Refining an antibody Fv against a DUF6916 protein

A tyrosine on a strand just past a glycine-rich loop is the landmark of this site, and several residues of the antibody's light chain gather around it. The target is a DUF6916 domain-containing protein from Azospirillaceae. All structures and binding effects described here are model predictions, not experimental findings.

Target: MLDIVTRDMFFPHLDKKWVLEDGGGGYLELTLVKADPMHRTKIALVQRMPFLLIFRGPSDKIANEGTYNLSHPIVGTIEGVNVVPTMDLMDPDYPGARYYQVIFC

Starting Fv: VH: QVKLQQSGAEFVKAGASVKLSCKTSGYTYTTIYIHWVKQSPGQGLEWIGEIVLSSGKTNYNQKFKGKATLTVDKSSSTAYMHLNSLTSEDSAVYYCTSTSAVWSSWGQGTTVTVSS VL: DIELTQSPLSLPVSLGDQASISCTSSQSSESGNFNPRMHWYLQKPGQSPKLLIYTTSNLASGVPDRFSGSGSGTDFTLKISRVEAADLGIYFCSQYSNGVLTFGGGTKLEIK

Folding the sequences together gives this model.
């Protein structure tokens, strides 16, 4: 399932609301702010171009590093996504926001 | 959109078994969890269990363990629910549904009528 | 083991009235830093449930903005600012928690 996920599934939904779902029935709303390709010229065995997603989350809630379901009303639900907290992008319009990265290799 | 198409009405005698189907379509890469839900006449919605379409992994409401068995056929993208040892209390509309935090799709329901 | 209690069980209205339906969860699902999710469905006679509101306050596609949802912790509310004939039916709240899908008992919205 994760091996068929491509950057083009996300790119049309930049600046749109996405949701992380934990295993307990909880959710966390995020905004997709980056969907960038990651070029790897050395690795010929990769079946998919690697890419990076960055999500912006609320300042008052924290998703710890872990595995989540990532959902969008149009794209659907992608199970088993590894989500890692990352550096603040320092956007003045979103002071104190928390950021998360997802890498597809 | 995920679409769910359920099998037709069932008229069966008490003590028999029935196997209901829920065919899924309209998705490419979405993980599909199929929940089965019972609605008795004039009553609310009762969760029976869930099955993951890709793996066949199940989770049951304890009340329905021994009554319901959930299976999948990955090649046809179809989930099944087998109900055994039917009684009049099993007469209901049975729904399959797939839902997440941000979307939900329901089948049209299958009516099961159990006669003595 | 979550139970959802809806109130009222029956809500008679005139067309154009405001309507408010409540759903109370027996336990908060704010585990860690994640928000509890609550879905609202409308079931019309002879039809399957249809999603109106997902994750407490988000309108499903095609649902008019006279519907709204709110809530936190254990208490959740669905509101209709001006009831239309198409809004009549039975409303259910629903929550997925710890591998279990739970439904409220339903609220019948009907003409006085």
């Amino acid at each position: 399932m994760l091996d068929i996920v491509t950057r083009d599934m996300f790119f049309p939904h930049l600046d749109k609301k996405w949701v992380l779902e934990d295993g307990g029935g909880g959710y966390l709303e995020l905004t997709l702010v980056k969907a960038d390709p990651m070029h790897r010229t050395k690795i010929a065995l990769v079946q998919r171009m690697p890419f990076l997603l960055i999500f912006r989350g609320p300042s008052d809630k924290i998703a710890n590093e872990g595995t989540y379901n990532l959902s969008h009303p149009i794209v659907g639900t992608i199970e088993g996504v590894n989500v890692v907290p990352t550096m603040d992008l320092m956007d003045p319009d979103y002071p104190g926001a928390r950021y998360y990265q997802v890498i597809f290799c | 959109q995920v679409k769910l198409q359920q099998s037709g009405a069932e008229f069966v005698k008490a003590g028999a078994s029935v196997k209901l189907s829920c065919k899924t379509s309209g998705y490419t890469y979405t993980t599909i969890y199929i929940h089965w839900v019972k609605q008795s006449p004039g009553q609310g919605l009762e969760w029976i269990g869930e099955i993951v379409l890709s793996s066949g992994k199940t989770n049951y409401n304890q009340k329905f363990k021994g009554k319901a068995t959930l299976t999948v056929d990955k090649s046809s993208s179809t989930a099944y629910m087998h109900l055994n040892s039917l009684t009049s209390e099993d007469s209901a509309v049975y729904y399959c549904t797939s839902t997440s935090a941000v979307w939900s799709s329901w089948g049209q329901g299958t009516t099961v009528t159990v006669s003595s | 083991d979550i139970e959802l209690t809806q109130s009222p069980l029956s809500l008679p209205v005139s067309l154009g009235d405001q309507a408010s339906i409540s759903c109370t969860s027996s336990q908060s699902s704010e585990s860690g830093n994640f928000n509890p999710r609550m879905h609202w469905y409308l079931q019309k006679p002879g039809q399957s449930p249809k999603l109106l509101i997902y994750t407490t306050s988000n309108l499903a596609s095609g649902v008019p903005d006279r519907f709204s949802g709110s809530g936190s912790g254990t208490d959740f509310t669905l509101k209709i600012s001006r009831v239309e004939a198409a809004d009549l039916g039975i409303y259910f709240c629903s929550q997925y928690s710890n591998g279990v899908l739970t439904f409220g008992g339903g609220t019948k919205l009907e003409i006085k």

Numbering runs sequentially along each chain. Residues marked heavy or light belong to the antibody, and all others to the target. Initially, the light chain covers that tyrosine, Tyr27, and the loop from Gly23 to Gly26, while the heavy chain reaches Ile4, Met9, Val19 and the stretch from Ser71 to Glu79. Each mutant is made from the best design so far and compared with it.

We begin with light Pro36 to Ser in CDR-L1, where the proline only grazes Tyr27. The mutant outperforms the starting design in silico, and the serine is carried forward. It brushes Gly25 and Tyr27, while light Arg37 stops packing on Tyr27. These contacts explain little, but removing the proline ring may let the loop settle more comfortably.

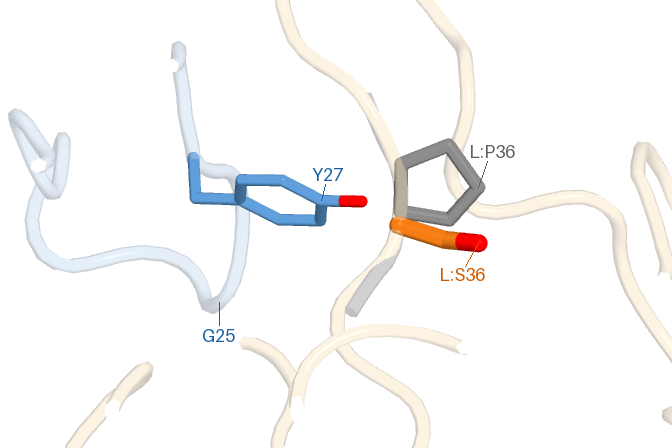
Light Pro36 to Ser beside Gly25 and Tyr27, with the old side chain gray, the new one orange and target residues blue. Dashes in these pictures mark polar contacts in a single prediction; the text goes by what most predictions agree on, which may be fewer bonds.

Next comes light Arg37 to His. The arginine forms a salt bridge with Glu21 and a backbone hydrogen bond with Gly25. This change is computed to be unfavorable and is dropped. Histidine keeps the backbone bond and packs on Gly25 and Tyr27, but the salt bridge goes, as does the bond from light Thr55 to Tyr27. The polar ring may fit poorly here, though no single lost contact is clearly responsible.

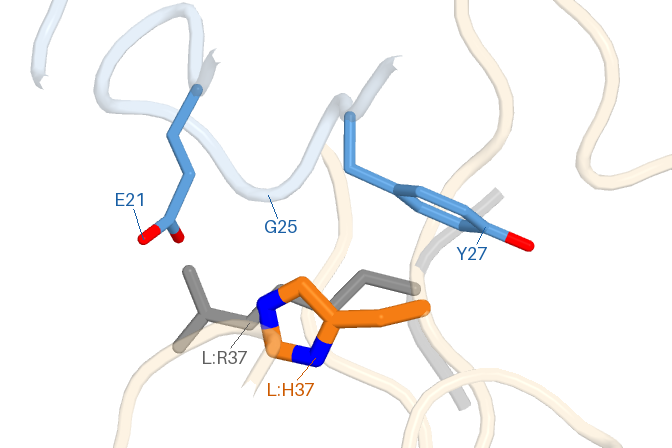
Light Arg37 to His, with Glu21, Gly25 and Tyr27.

Light Phe34 to Trp enlarges a ring nestled among Leu20, Asp22, Gly26, Tyr27, Leu28, Ala63 and Tyr68. Predicted binding is about the same, so phenylalanine stays. Tryptophan keeps those neighbors, reaches Glu21 and hydrogen bonds to the Ile62 backbone, while light Thr55 loses its bond to Tyr27. This largely hydrophobic pocket seems to accept a bigger aromatic without rewarding it.

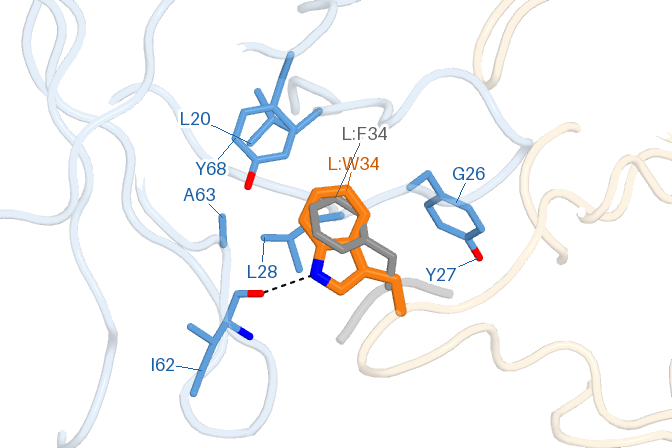
Light Phe34 to Trp among Leu20, Tyr27, Leu28, Ile62, Ala63 and Tyr68.

Light Asn35 to Asp is paired with light Tyr54 to Ile. The asparagine packs on Tyr27, pairs with its backbone and hydrogen bonds to Lys61; the framework tyrosine just skims Pro73. The pair is neutral in silico and is not kept. Aspartate retains the Tyr27 contacts and forms a salt bridge with Lys61, while isoleucine makes no lasting contact. The charge pair may gain little against competing water, or the two changes may cancel.

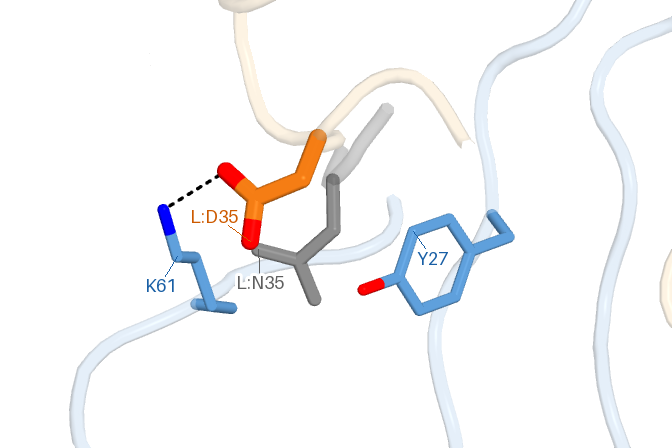
Light Asn35 to Asp, with Tyr27 and Lys61.

Another mutant combines heavy Val102 to Glu with light Ser97 to Asp. The valine, in CDR-H3, packs on Val19, Ser71, His72 and Pro73, and the serine lies loosely against Gly24 and Gly25. Binding is predicted to be far weaker, and both changes are discarded. No reliable bound arrangement emerges. Burying a carboxylate against Val19 and Pro73 is plausibly costly, but the aspartate, near an already acidic stretch, could also contribute.

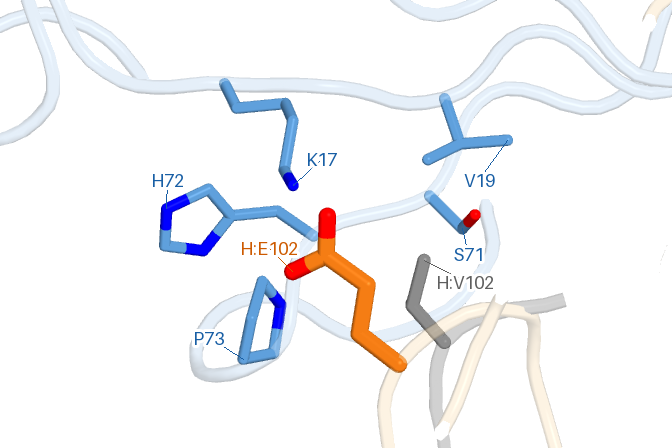
Heavy Val102 to Glu, with Lys17, Val19, Ser71, His72 and Pro73.

Heavy Tyr29 to Asn comes with light Ser97 to Gly. The tyrosine rests on Ile4, Met9, Val75 and Ile78 and hydrogen bonds to the Val75 backbone, whereas the serine has only its faint hold on the glycine loop. This mutant underperforms in silico and is set aside. Asparagine scarcely reaches Ile4 and Met9, and glycine contacts the loop as faintly as serine did. Uncovering the hydrophobic patch is the likelier cause, although hydrogen bonds from heavy Trp103 and light Asn98 also vanish.

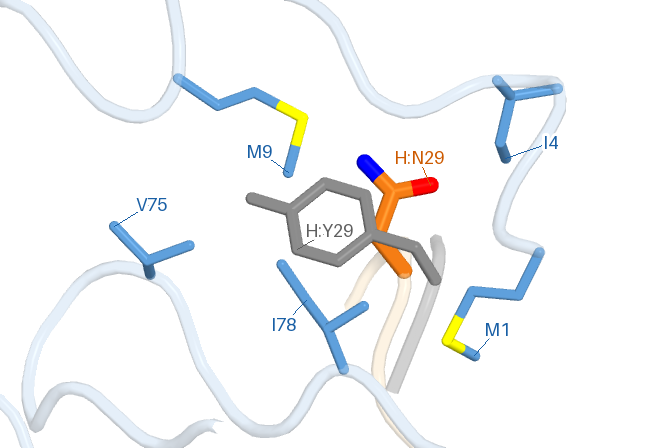
Heavy Tyr29 to Asn, with Ile4, Met9, Val75 and Ile78.

Light Phe34 to Leu, together with light Tyr54 to Phe, alters the ring in the Leu20, Leu28 and Tyr68 pocket and the one skimming Pro73. The combination is computed to be strongly unfavorable and is rejected. Its placement on the target is uncertain. Leucine probably fills the pocket less well than a flat aromatic ring, though neither change is tested alone.

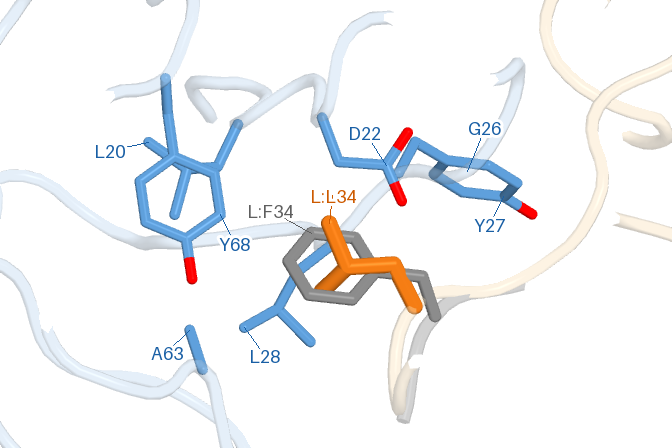
Light Phe34 to Leu among Leu20, Asp22, Tyr27, Leu28, Ala63 and Tyr68.

Light Asn35 to Gly removes the side chain that lies on Tyr27 and bonds to Lys61. The mutant is predicted to bind much more weakly, so asparagine remains. The model finds no convincing complex. Glycine could in principle still pair with the Tyr27 backbone, but it offers no side chain for packing and may leave CDR-L1 too flexible.

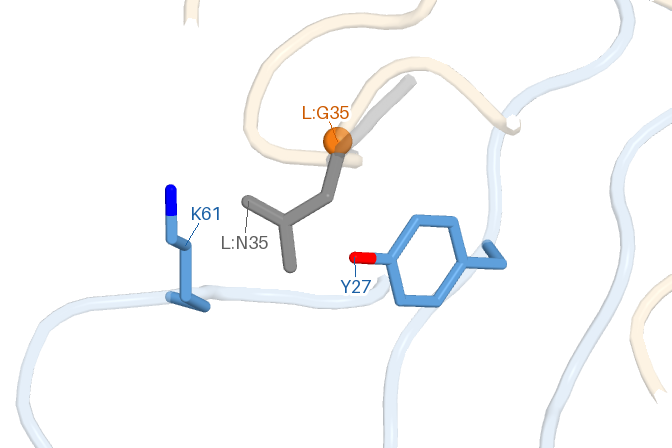
Light Asn35 to Gly, with Tyr27 and Lys61.

Heavy Trp103 to Tyr is joined by light Asn33 to Gln. The tryptophan hydrogen bonds to Thr77, and the asparagine packs on Ile62 and bonds to its backbone. In silico, the pair underperforms and is not adopted. Tyrosine hardly meets Thr77, and glutamine keeps only the packing. Both changes look conservative, yet each probably moves a hydrogen-bonding group out of position.

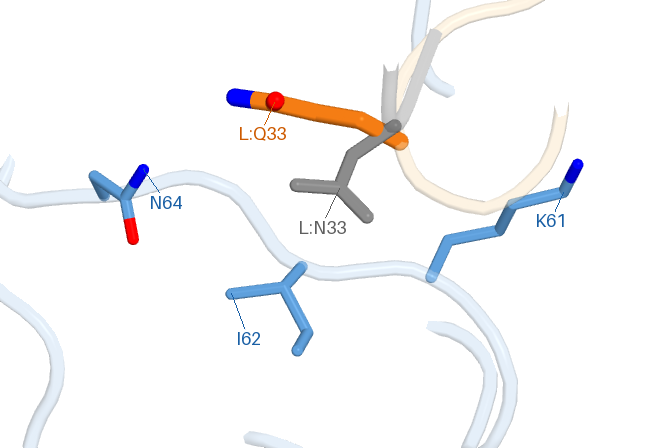
Light Asn33 to Gln, with Lys61, Ile62 and Asn64.

Now heavy Tyr29 to Lys is combined with light Thr55 to Gln. The tyrosine covers the Ile4 and Met9 patch, while the threonine packs on Tyr27 and bonds to it through its own backbone. Predicted binding is far weaker, and neither change survives. With no dependable structure, the cause is open: lysine brings charge to a greasy surface, and the longer glutamine may crowd Tyr27.

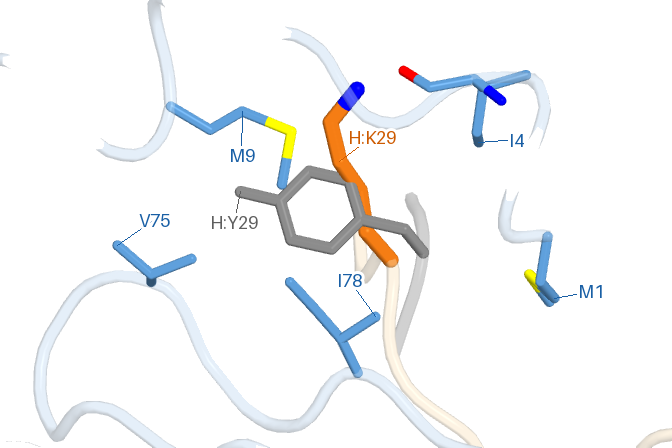
Heavy Tyr29 to Lys, laid onto the earlier design's pose, with Ile4, Met9, Val75 and Ile78.

Light Asn33 to Arg replaces, on its own, the short amide that holds Ile62. The change is computed to be unfavorable and is left behind. Arginine makes only glancing contacts from Lys61 to Asn64 and with Tyr68. Like glutamine, it loses the bond to the Ile62 backbone, which suggests that a long side chain suits this spot poorly.

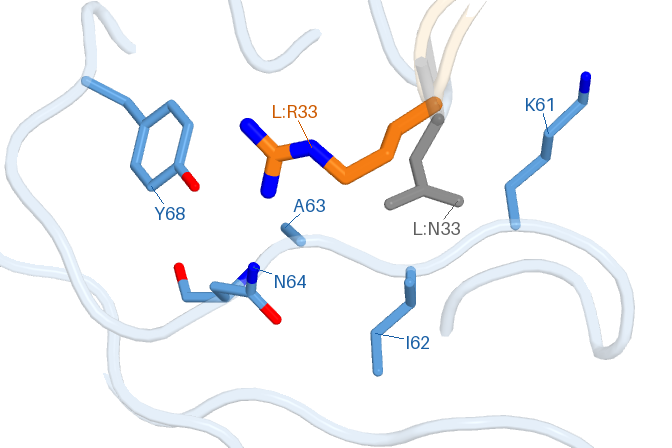
Light Asn33 to Arg, with Lys61, Ile62, Ala63, Asn64 and Tyr68.

Heavy Thr31 to Ile is tried with light Tyr54 to Lys. The threonine packs on Glu79 and hydrogen bonds to it; the tyrosine sits at the rim by Pro73. This mutant is predicted to bind more weakly and is dropped. Isoleucine packs on Met1 and Glu79 and pairs with the Thr77 backbone, lysine finds no stable partner, and heavy Trp103 loses its bond to Thr77. Removing the hydroxyl beside Glu79 may matter, but the lysine could share the blame.

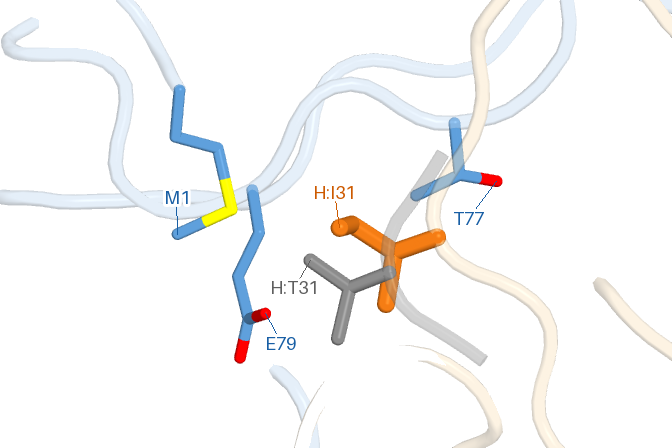
Heavy Thr31 to Ile, with Met1, Thr77 and Glu79.

Light Asn35 to Ser accompanies light Gly99 to Asn. The asparagine contacts Tyr27 and Lys61, while the CDR-L3 glycine has no consistent contact. The mutant outperforms the best design so far in silico, and both changes are carried forward. Serine keeps the Tyr27 packing and backbone pairing but gives up Lys61, and the new asparagine bonds to the backbones of Gly23 and Gly24. Glycines leave their backbone accessible, so these bonds plausibly help, although the serine's share is unknown.

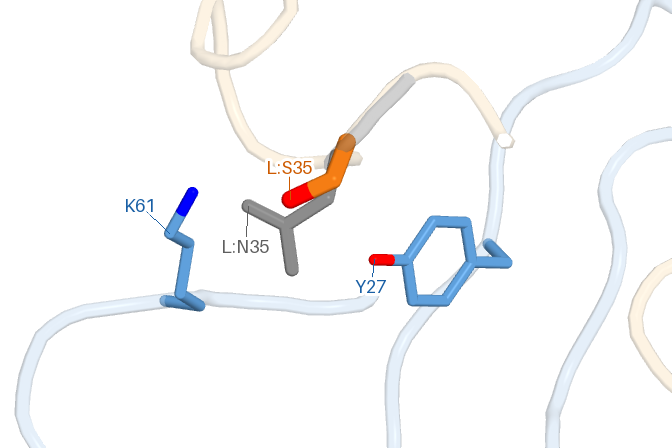
Light Asn35 to Ser, with Tyr27 and Lys61.

Light Glu30 to Asp shortens a side chain that, in this design, forms a salt bridge with Lys61. The computed effect is negligible, and glutamate is retained. Aspartate loses steady contact with the target, again suggesting that charge pairing with Lys61 adds little.

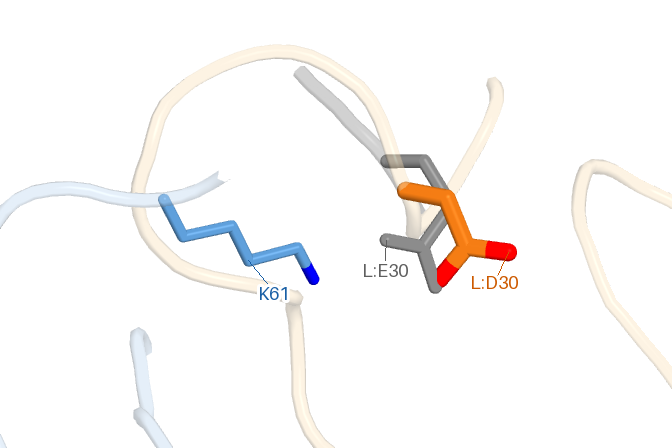
Light Glu30 to Asp, with Lys61.

Light Ser36 to Pro restores the original residue where serine brushes Gly25 and Tyr27, and light Tyr96 to Arg replaces a ring packed on Gly24 and Gly25. Together they underperform by a wide margin in silico and are discarded. Proline makes the same faint contacts, arginine only grazes Gly25, and heavy Ala101, heavy Trp103 and light Asn99 each lose a hydrogen bond. A flat ring probably suits the glycine loop better, and proline may also undo the earlier gain.

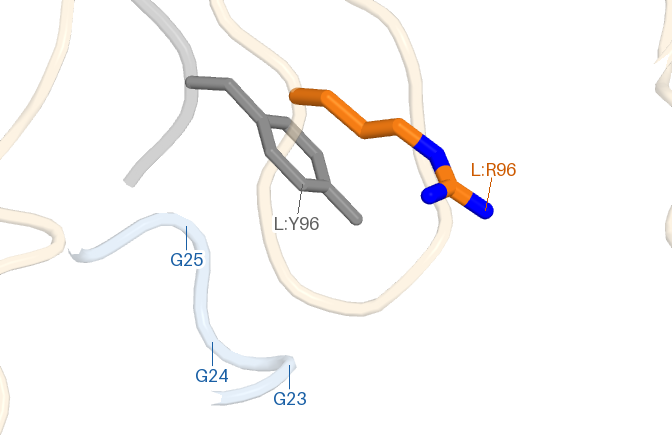
Light Tyr96 to Arg, with Gly23, Gly24 and Gly25.

Light Ser29 to Val is combined with light Arg37 to Ile. The serine has no regular target contact, while the arginine bridges to Glu21, pairs with the Gly25 backbone and packs on Tyr27. Tighter binding is predicted, and both changes are kept. Valine also stays clear of the target. Isoleucine retains the backbone bond and packs on Gly25 and Tyr27, so the salt bridge is dispensable here. A branched hydrophobic group may fit better than histidine's polar ring, but valine could also help by shaping the loop.

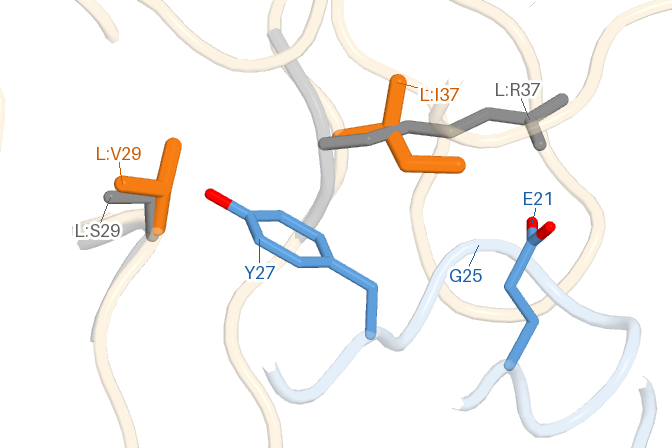
Light Arg37 to Ile and light Ser29 to Val, with Glu21, Gly25 and Tyr27.

This mutant is the best design overall and is predicted to bind far more tightly than the start, with moderate confidence in its modelled interface. Its changes are all in the light chain: Ser29 to Val, Asn35 to Ser, Pro36 to Ser, Arg37 to Ile and Gly99 to Asn.

Final Fv: VH: QVKLQQSGAEFVKAGASVKLSCKTSGYTYTTIYIHWVKQSPGQGLEWIGEIVLSSGKTNYNQKFKGKATLTVDKSSSTAYMHLNSLTSEDSAVYYCTSTSAVWSSWGQGTTVTVSS VL: DIELTQSPLSLPVSLGDQASISCTSSQSVESGNFSSIMHWYLQKPGQSPKLLIYTTSNLASGVPDRFSGSGSGTDFTLKISRVEAADLGIYFCSQYSNNVLTFGGGTKLEIK

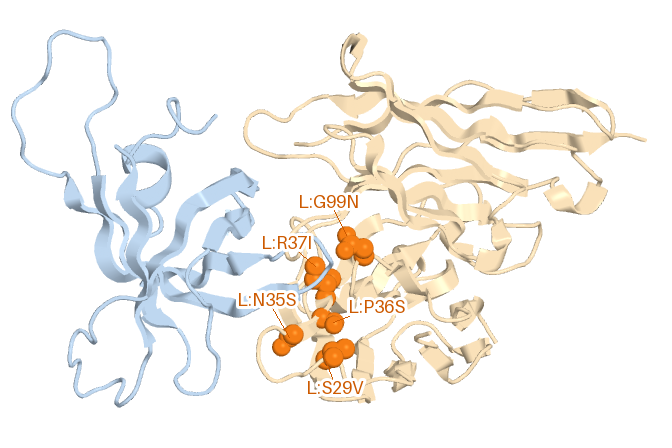
The final complex, with the target pale blue, the antibody pale orange and side chains that differ from the start as orange spheres.

For this target, the predictions favor an aromatic at light 34 in the pocket lined by Leu28, Ala63 and Tyr68, and close packing around Tyr27. That means a small polar side chain at light 35, serine at light 36 and, in the best combination, isoleucine at light 37. Along the glycine loop, they favor a ring at light 96 and backbone hydrogen bonds from light 98 and 99. On the heavy chain, they favor keeping Tyr29 over Ile4 and Met9, Val102 against Val19 and Pro73, and Thr31 and Trp103 as partners for Glu79 and Thr77, though the evidence there comes from paired changes.

Salt bridges to Lys61 and Glu21 appear optional. The predictions argue against glycine at light 35, histidine at light 37 and long side chains at light 33 and, less directly, against shrinking the aromatic anchors or placing charge on the hydrophobic patches.